Engineer: The target is the phosphocarrier protein HPr from Actinomycetota, possibly just one domain of it, and the binder is a nanobody.

Target sequence: MPSTTVTVGSSIGLHARPAALIAEAVAASGVPVTLALPGGEPVDAGSSLMIMTLGATFGTEVVVTSDDQPTLDKIVGMVASDLDA

Starting nanobody: QVQLVESGGGLVQAGGSLRLSCAASGFTSTIYLQGWYRQAPGKQRELVAAILSNGVLAYGDSVKGRFTISRGNAKNTVYLQMNSLSVEDTAVYYCARTDFTLSPGGFTVEGRYWGQGTQVTVSS

Structure prediction before any mutation:
Amino acid sequence: MPSTTVTVGSSIGLHARPAALIAEAVAASGVPVTLALPGGEPVDAGSSLMIMTLGATFGTEVVVTSDDQPTLDKIVGMVASDLDA
Amino acid sequence: QVQLVESGGGLVQAGGSLRLSCAASGFTSTIYLQGWYRQAPGKQRELVAAILSNGVLAYGDSVKGRFTISRGNAKNTVYLQMNSLSVEDTAVYYCARTDFTLSPGGFTVEGRYWGQGTQVTVSS
């Protein structure tokens, strides 16, 4: 299963609006996506509440996993971007 | 109008190194992910490494720690330094770019673009 490691680009981390935007994109894609801290338990990226449980702050490494490469690339782009701007 | 041009592929011995280059031209998006994907025979195309427009790096799981992606001073050329190569790294390597838009309506993919690919063959 394809996995990509990327650092969080949102200044507030994966909370509030960044988490909501990611969860909405995953839900709209219809494709399973998980997020995890390196070595940690993956969470369902279709749930903003689950994303926020990661405690991922600006600059934190996050592992993004999905079988669908276009969706994986989009979510990687979202994690890496400053979604608060 | 838009163009991605890869170079640097070839044949290399296991344990060796190789450097790929990808020059992008004609693109106007301010949020993008540019980098390298690969496809080995019988396998799905997978992300190897990419760099976001803001400089954030992304690495596929299988290459993290061995490959390094970087961007030239003019920011239109992306390089992939591949170290500690093994037979499992044999694949066609594609330069690729995904352009994004962030608006009040959300974060969307504006376009995905691919180069022609360059063969990398690692011999044992």

Where do they meet?

Analyst: The structures and binding effects here are all inferred by computation rather than observed. The site covers the target's helix from Q69 to A80, the following loop through L83, and a strand around S3 to V8. Numbering is sequential along each chain and follows no antibody scheme.

Engineer: The first step makes two swaps in the nanobody, L33→K and A58→Q. L33 in CDR1 grazes target D73, and A58 in CDR2 rests on target V6. Does it bind better?

Analyst: No, it is predicted to bind far worse, with no reliable bound arrangement. Glutamine may be too large for the space beside V6, or lysine may be poorly accommodated, but their effects can't be separated. The start remains the current lead.

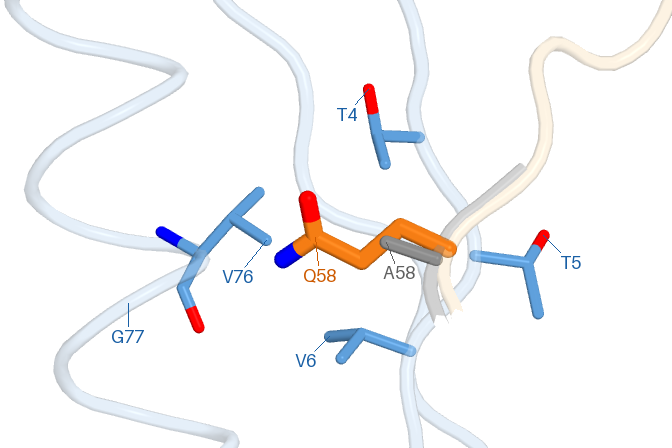
A58→Q is overlaid on the earlier pose, with the old side chain gray, the new one orange, and target T4, T5, V6, V76 and G77 blue. Here and below, any dashes link polar atoms that lie close in one sampled model; the text follows the consensus of the predictions, so the two can differ.

Engineer: What's the likely effect of N54→L with T108→K? N54 in CDR2 hydrogen-bonds to the backbone of target A80, while T108 in CDR3 has no lasting contact.

Analyst: Likely a large loss in binding, and no convincing complex emerges. Leucine's side chain cannot make that hydrogen bond, which is a plausible cause, though the lysine could contribute.

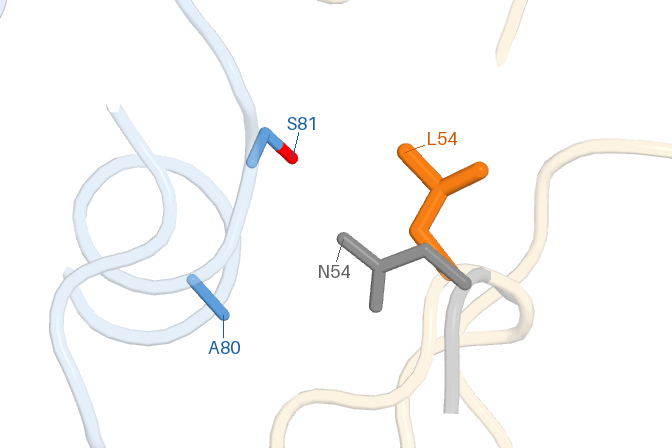
N54→L is overlaid on the earlier pose beside target A80 and S81.

Engineer: V109 in CDR3 lies against target K74. Does V109→Q strengthen binding?

Analyst: No, predicted binding gets much weaker, and the nanobody's placement becomes uncertain. Lysine has a long hydrocarbon stem, which probably suits a compact, nonpolar valine better than a flexible, polar glutamine.

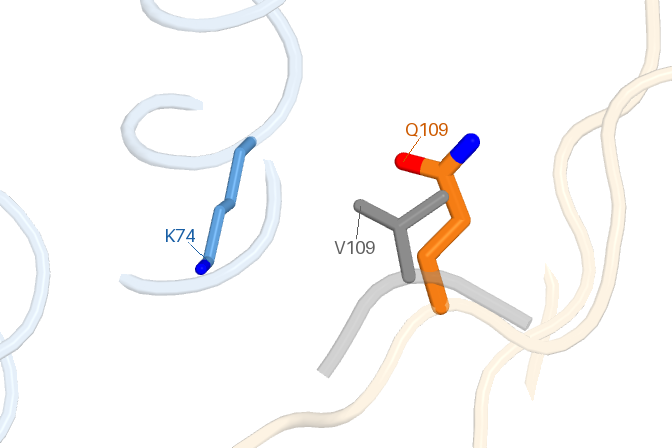
V109→Q is shown with target K74.

Engineer: Where does N54→A land relative to the current lead? It changes only the residue bonded to target A80's backbone.

Analyst: Far below it in the predictions, without a dependable pose. Alanine adds no bulk, so crowding is an unlikely cause. Both replacements at 54 remove the amide, suggesting that its hydrogen bond matters.

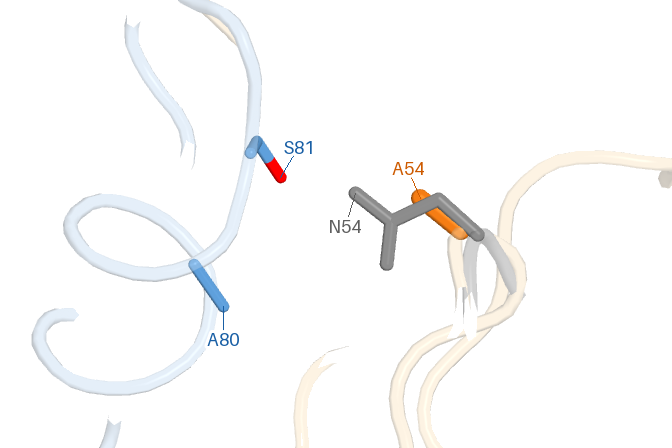
N54→A is overlaid on the earlier pose near target A80 and S81.

Engineer: L102 in CDR3 meets target L83. Give a verdict on L102→G: tighter, looser or the same?

Analyst: Much looser, as modelled, with no clear binding position. Glycine gives up a hydrophobic contact between leucines and makes the loop more flexible, and either could be costly.

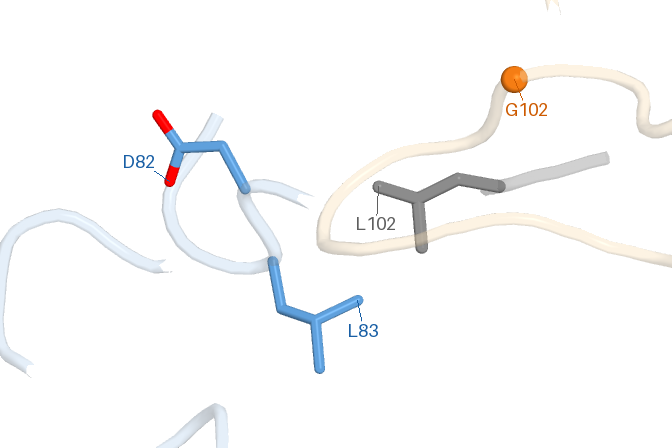
L102→G is overlaid on the earlier pose by target D82 and L83.

Engineer: Tell me whether L52→Y affects binding. That CDR2 leucine sits against target A80 and S81.

Analyst: It seems to: computed binding weakens. Tyrosine keeps those contacts, reaches target G77 and hydrogen-bonds to S81, which binder F107 now touches too. The added contacts don't explain the loss, though the ring may fit awkwardly at the helix end.

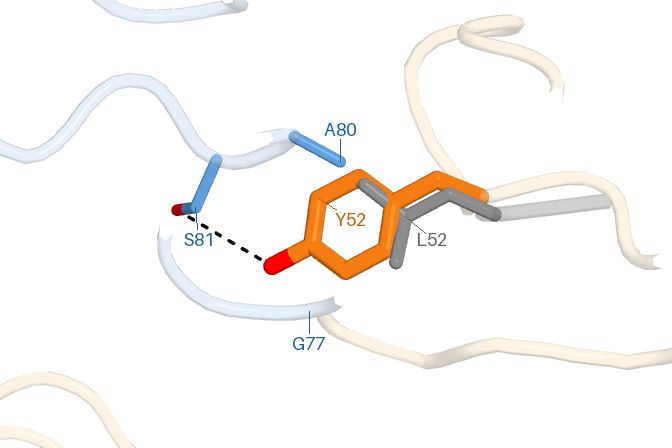
L52→Y is shown with target G77, A80 and S81.

Engineer: Does Q34→M with L52→F make it bind better? Q34 in CDR1 has no stable target contact, and L52 again starts on target A80 and S81.

Analyst: No, it is expected to bind worse. M34 stays off the target, while F52 touches target V76, G77 and A80 and loses S81. That fits a preference for leucine over a ring, although methionine may share the blame.

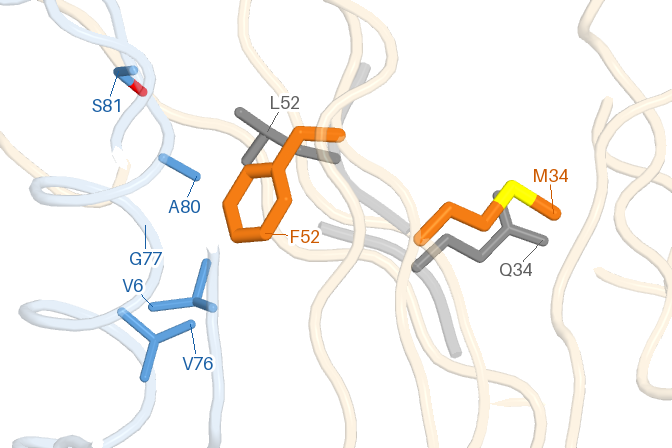
L52→F and Q34→M are shown with target V6, V76, G77, A80 and S81.

Engineer: What's the likely effect of T30→S with V56→I? T30 in CDR1 makes no regular contact, and V56 in CDR2 leans on target A80.

Analyst: Likely a gain in binding, so this becomes the current lead with both swaps. S30 remains off the interface, while I56 keeps A80 and reaches target T7. Its extra carbon may fill space between helix and strand, but this step alone can't assign the credit.

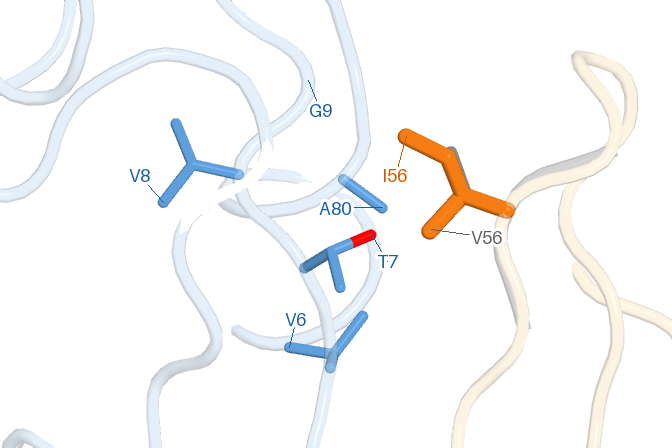
V56→I is shown with target V6 through G9 and A80.

Engineer: F100 in CDR3 covers target K74 and G77. Does F100→L strengthen binding?

Analyst: No, modelled binding gets far weaker, and no trustworthy pose remains. Glycine leaves a flat patch on the helix, which a broad ring probably covers better than a branched leucine.

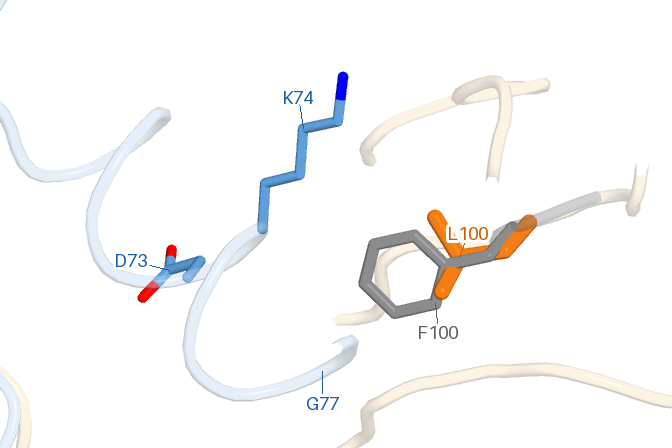
F100→L is overlaid on the earlier pose with target D73, K74 and G77.

Engineer: D99, also in CDR3, has no consistent contact with the target. Where does D99→P land?

Analyst: Above the current lead in predicted binding, so it is carried forward. Proline makes no steady contact either, and binder K64 loses its packing against target T5 and its salt bridge to target E61. The contacts don't account for the gain. Proline may hold the loop in a useful shape.

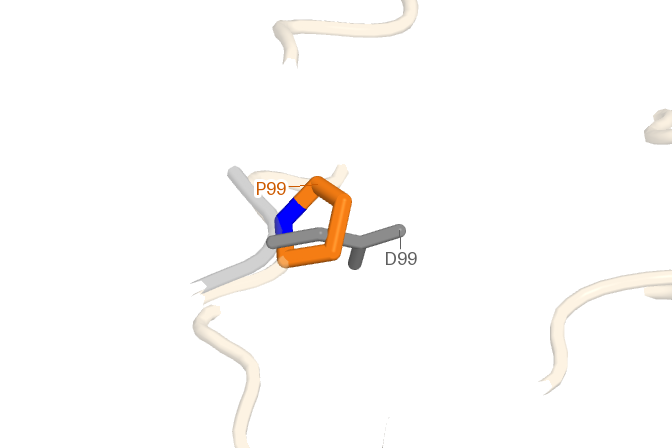
D99→P is shown with no target residue near enough to draw.

Engineer: Your verdict on I56→V with G111→Y? Binder I56 now rests just on target A80, and G111 in CDR3 has no persistent contact.

Analyst: Far looser, by prediction, with no well-defined complex. Valine trims the side chain facing A80, while tyrosine may disturb a loop shape that needs glycine. This step doesn't distinguish the two.

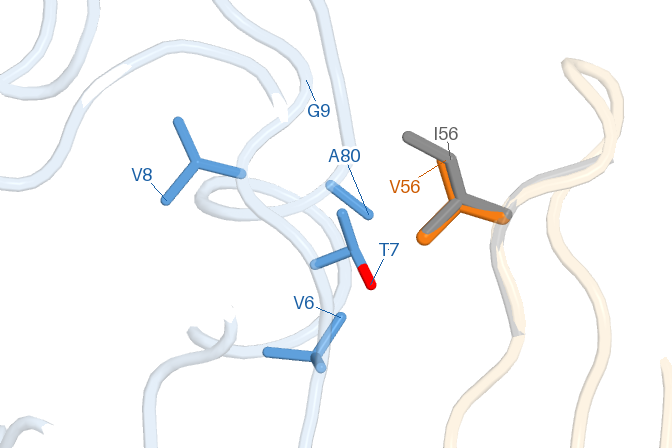
I56→V is shown with target V6 through G9 and A80.

Engineer: Tell me whether A58→I affects binding. This is the alanine against target V6.

Analyst: It seems to: predicted binding weakens sharply. I58 only brushes target T4, T5 and V76. Binder Y59 loses its backbone hydrogen bond with T5, and binder Y37 and L47 lose their packing against target D73 and T4, respectively. Extra bulk probably pries the surfaces apart, which would fit the glutamine variant too.

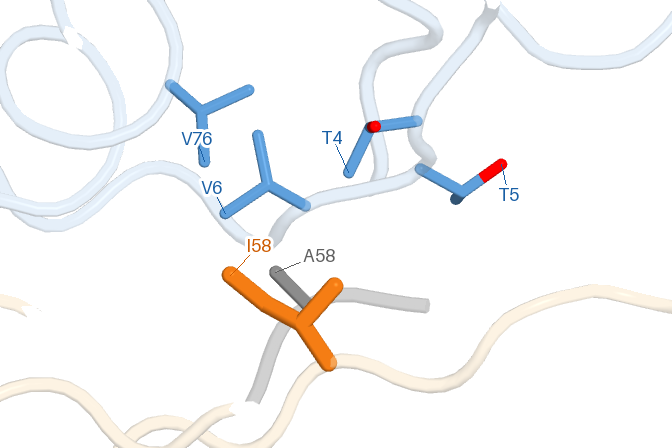
A58→I is shown with target T4, T5, V6 and V76.

Engineer: Does I56→V alone, changing the isoleucine on target A80, improve binding?

Analyst: No, it is predicted to bind worse, although valine still touches A80. This isolates a benefit from isoleucine, perhaps through fuller packing. The loss is smaller than with G111→Y included, suggesting the tyrosine does harm of its own.

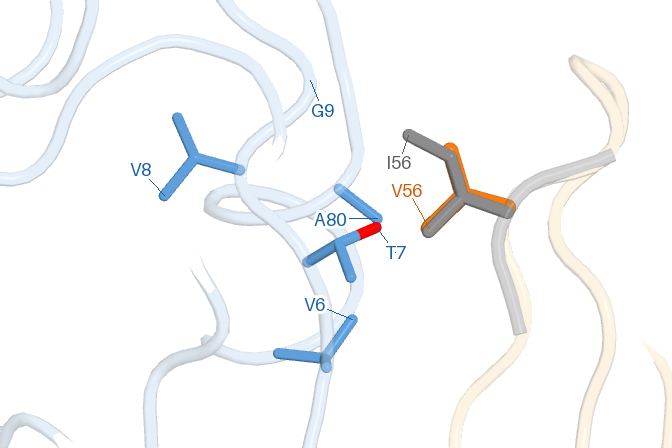
I56→V is shown beside target A80 and V6 through G9.

Engineer: T98 in CDR3 has no steady partner on the target. What's the likely effect of T98→I?

Analyst: Likely a gain in binding, and the swap joins the current lead. I98 packs against target D73, and binder K64 regains contact with target T5. Aspartate is charged at its tip, but the larger, nonpolar isoleucine can plausibly settle against its carbon portion.

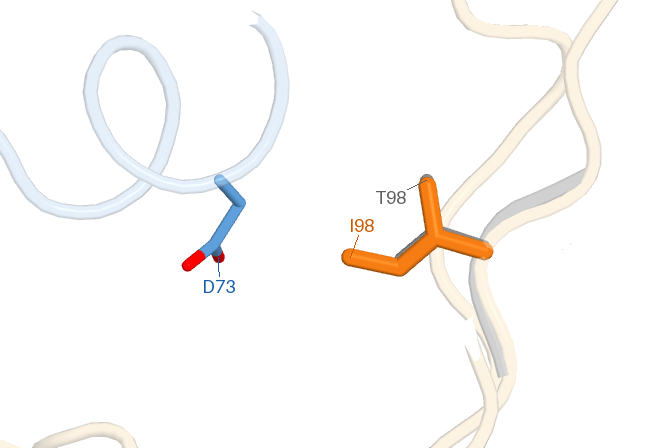
T98→I is shown with target D73.

Engineer: Does L33→I with S103→G strengthen binding? Binder L33 skims target D73 and V76, and S103 in CDR3 has no lasting contact.

Analyst: No, computed binding gets much weaker. I33 lightly touches those same residues and target G77, and G103 stays off the target, so the contacts explain little. Altered branching at 33 or a floppier CDR3 could be responsible.

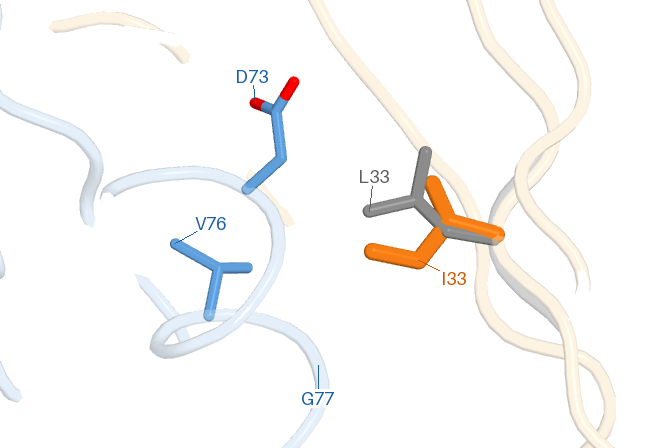
L33→I is shown with target D73, V76 and G77.

Engineer: In the current lead, L52 rests on target A80. Where does L52→W land?

Analyst: Far below it, as modelled. Tryptophan spreads across target V76, G77 and A80, while binder I98 loses target D73 and binder F100 loses G77. The large ring seems to displace CDR3. Every aromatic variant tried at 52 ranks below its leucine counterpart.

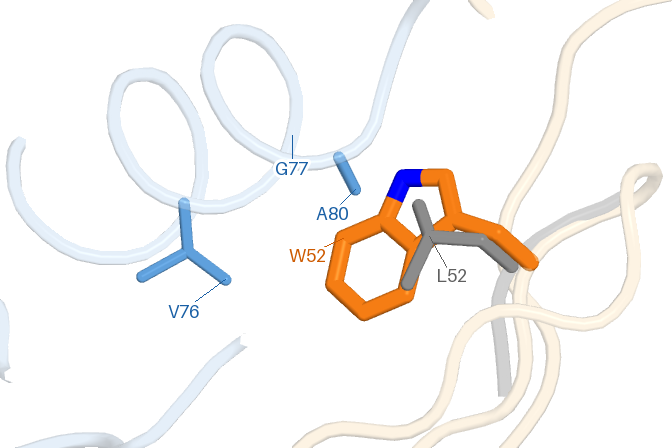
L52→W is shown with target V76, G77 and A80.

Engineer: I56→A shortens the binder side chain lying on target A80. Tighter, looser or the same?

Analyst: Looser, the prediction says. Alanine only just reaches target T7 and A80. As with valine, a smaller side chain probably leaves this space underfilled.

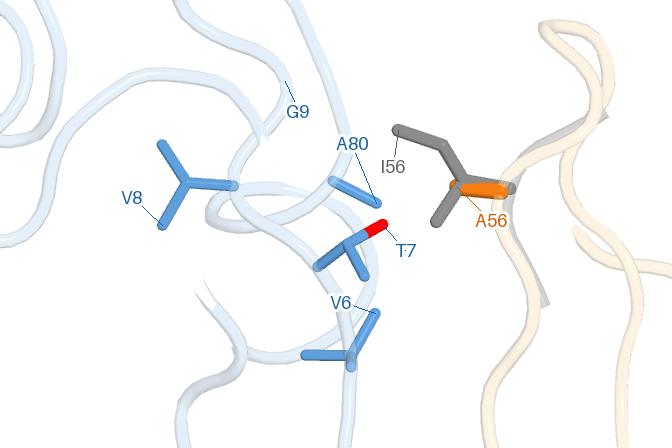
I56→A is shown with target V6 through G9 and A80.

Engineer: Tell me whether V109→Y affects binding. That valine still sits against target K74.

Analyst: It seems to: expected binding weakens greatly, and the complex has no reliable arrangement. Tyrosine and glutamine are both longer and more polar than valine, so this position appears to need something compact and hydrophobic.

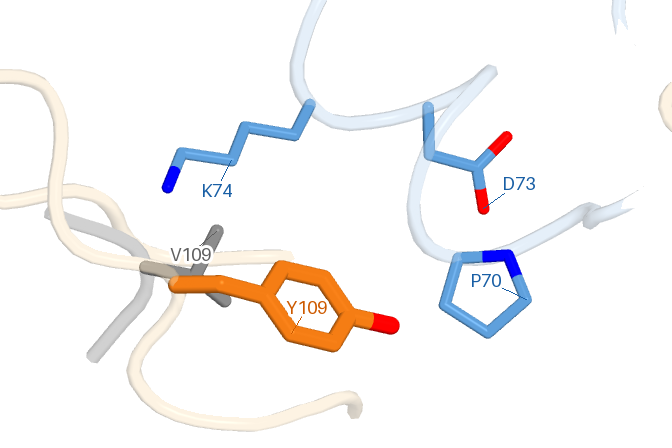
V109→Y is shown with target P70, D73 and K74.

Engineer: Which design comes out best overall?

Analyst: The one carrying T30→S, V56→I, D99→P and T98→I. Its predicted binding is far better than the start's, and its interface is modelled with confidence.

Final nanobody: QVQLVESGGGLVQAGGSLRLSCAASGFTSSIYLQGWYRQAPGKQRELVAAILSNGILAYGDSVKGRFTISRGNAKNTVYLQMNSLSVEDTAVYYCARIPFTLSPGGFTVEGRYWGQGTQVTVSS

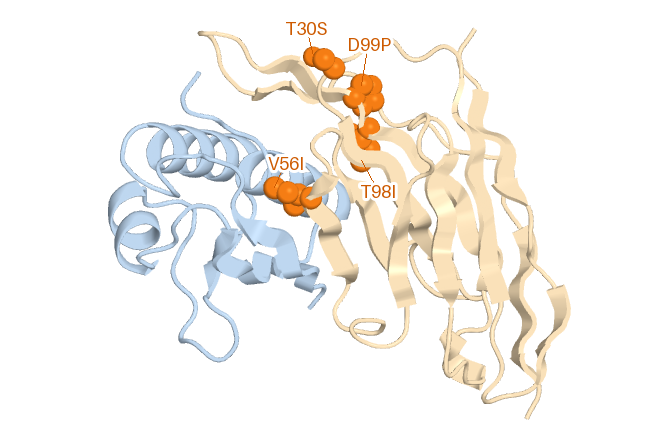
The whole final complex shows the target in pale blue and the binder in pale orange, with side chains that differ from the start as orange spheres.

Engineer: So what does this target want from a binder?

Analyst: The predictions favor a closely fitted hydrophobic CDR3 along the target's helix and loop: isoleucine at binder position 98 against D73, phenylalanine at 100 over G77, leucine at 102 against L83 and valine at 109 against K74. Proline at 99 seems to help indirectly. In CDR2, they favor leucine at 52 and isoleucine at 56 around target A80, asparagine at 54 to bond with its backbone, and a small alanine at 58 against target V6.

Other modelled contacts persist but aren't tested by any swap. Binder F107 lies across target K74, G77, M78 and L83. Binder Y37 and R112 hold target D73 through a hydrogen bond and a salt bridge, and binder Y59 and D61 pair backbone to backbone with target T5 and S3.

The predictions argue against rings at binder position 52, bulk at 58, longer polar side chains at 109, removing the amide at 54, and shrinking 56, 100 or 102. A side chain that touches more of the target can still lower predicted binding, so judge each swap by what its neighbours keep as well.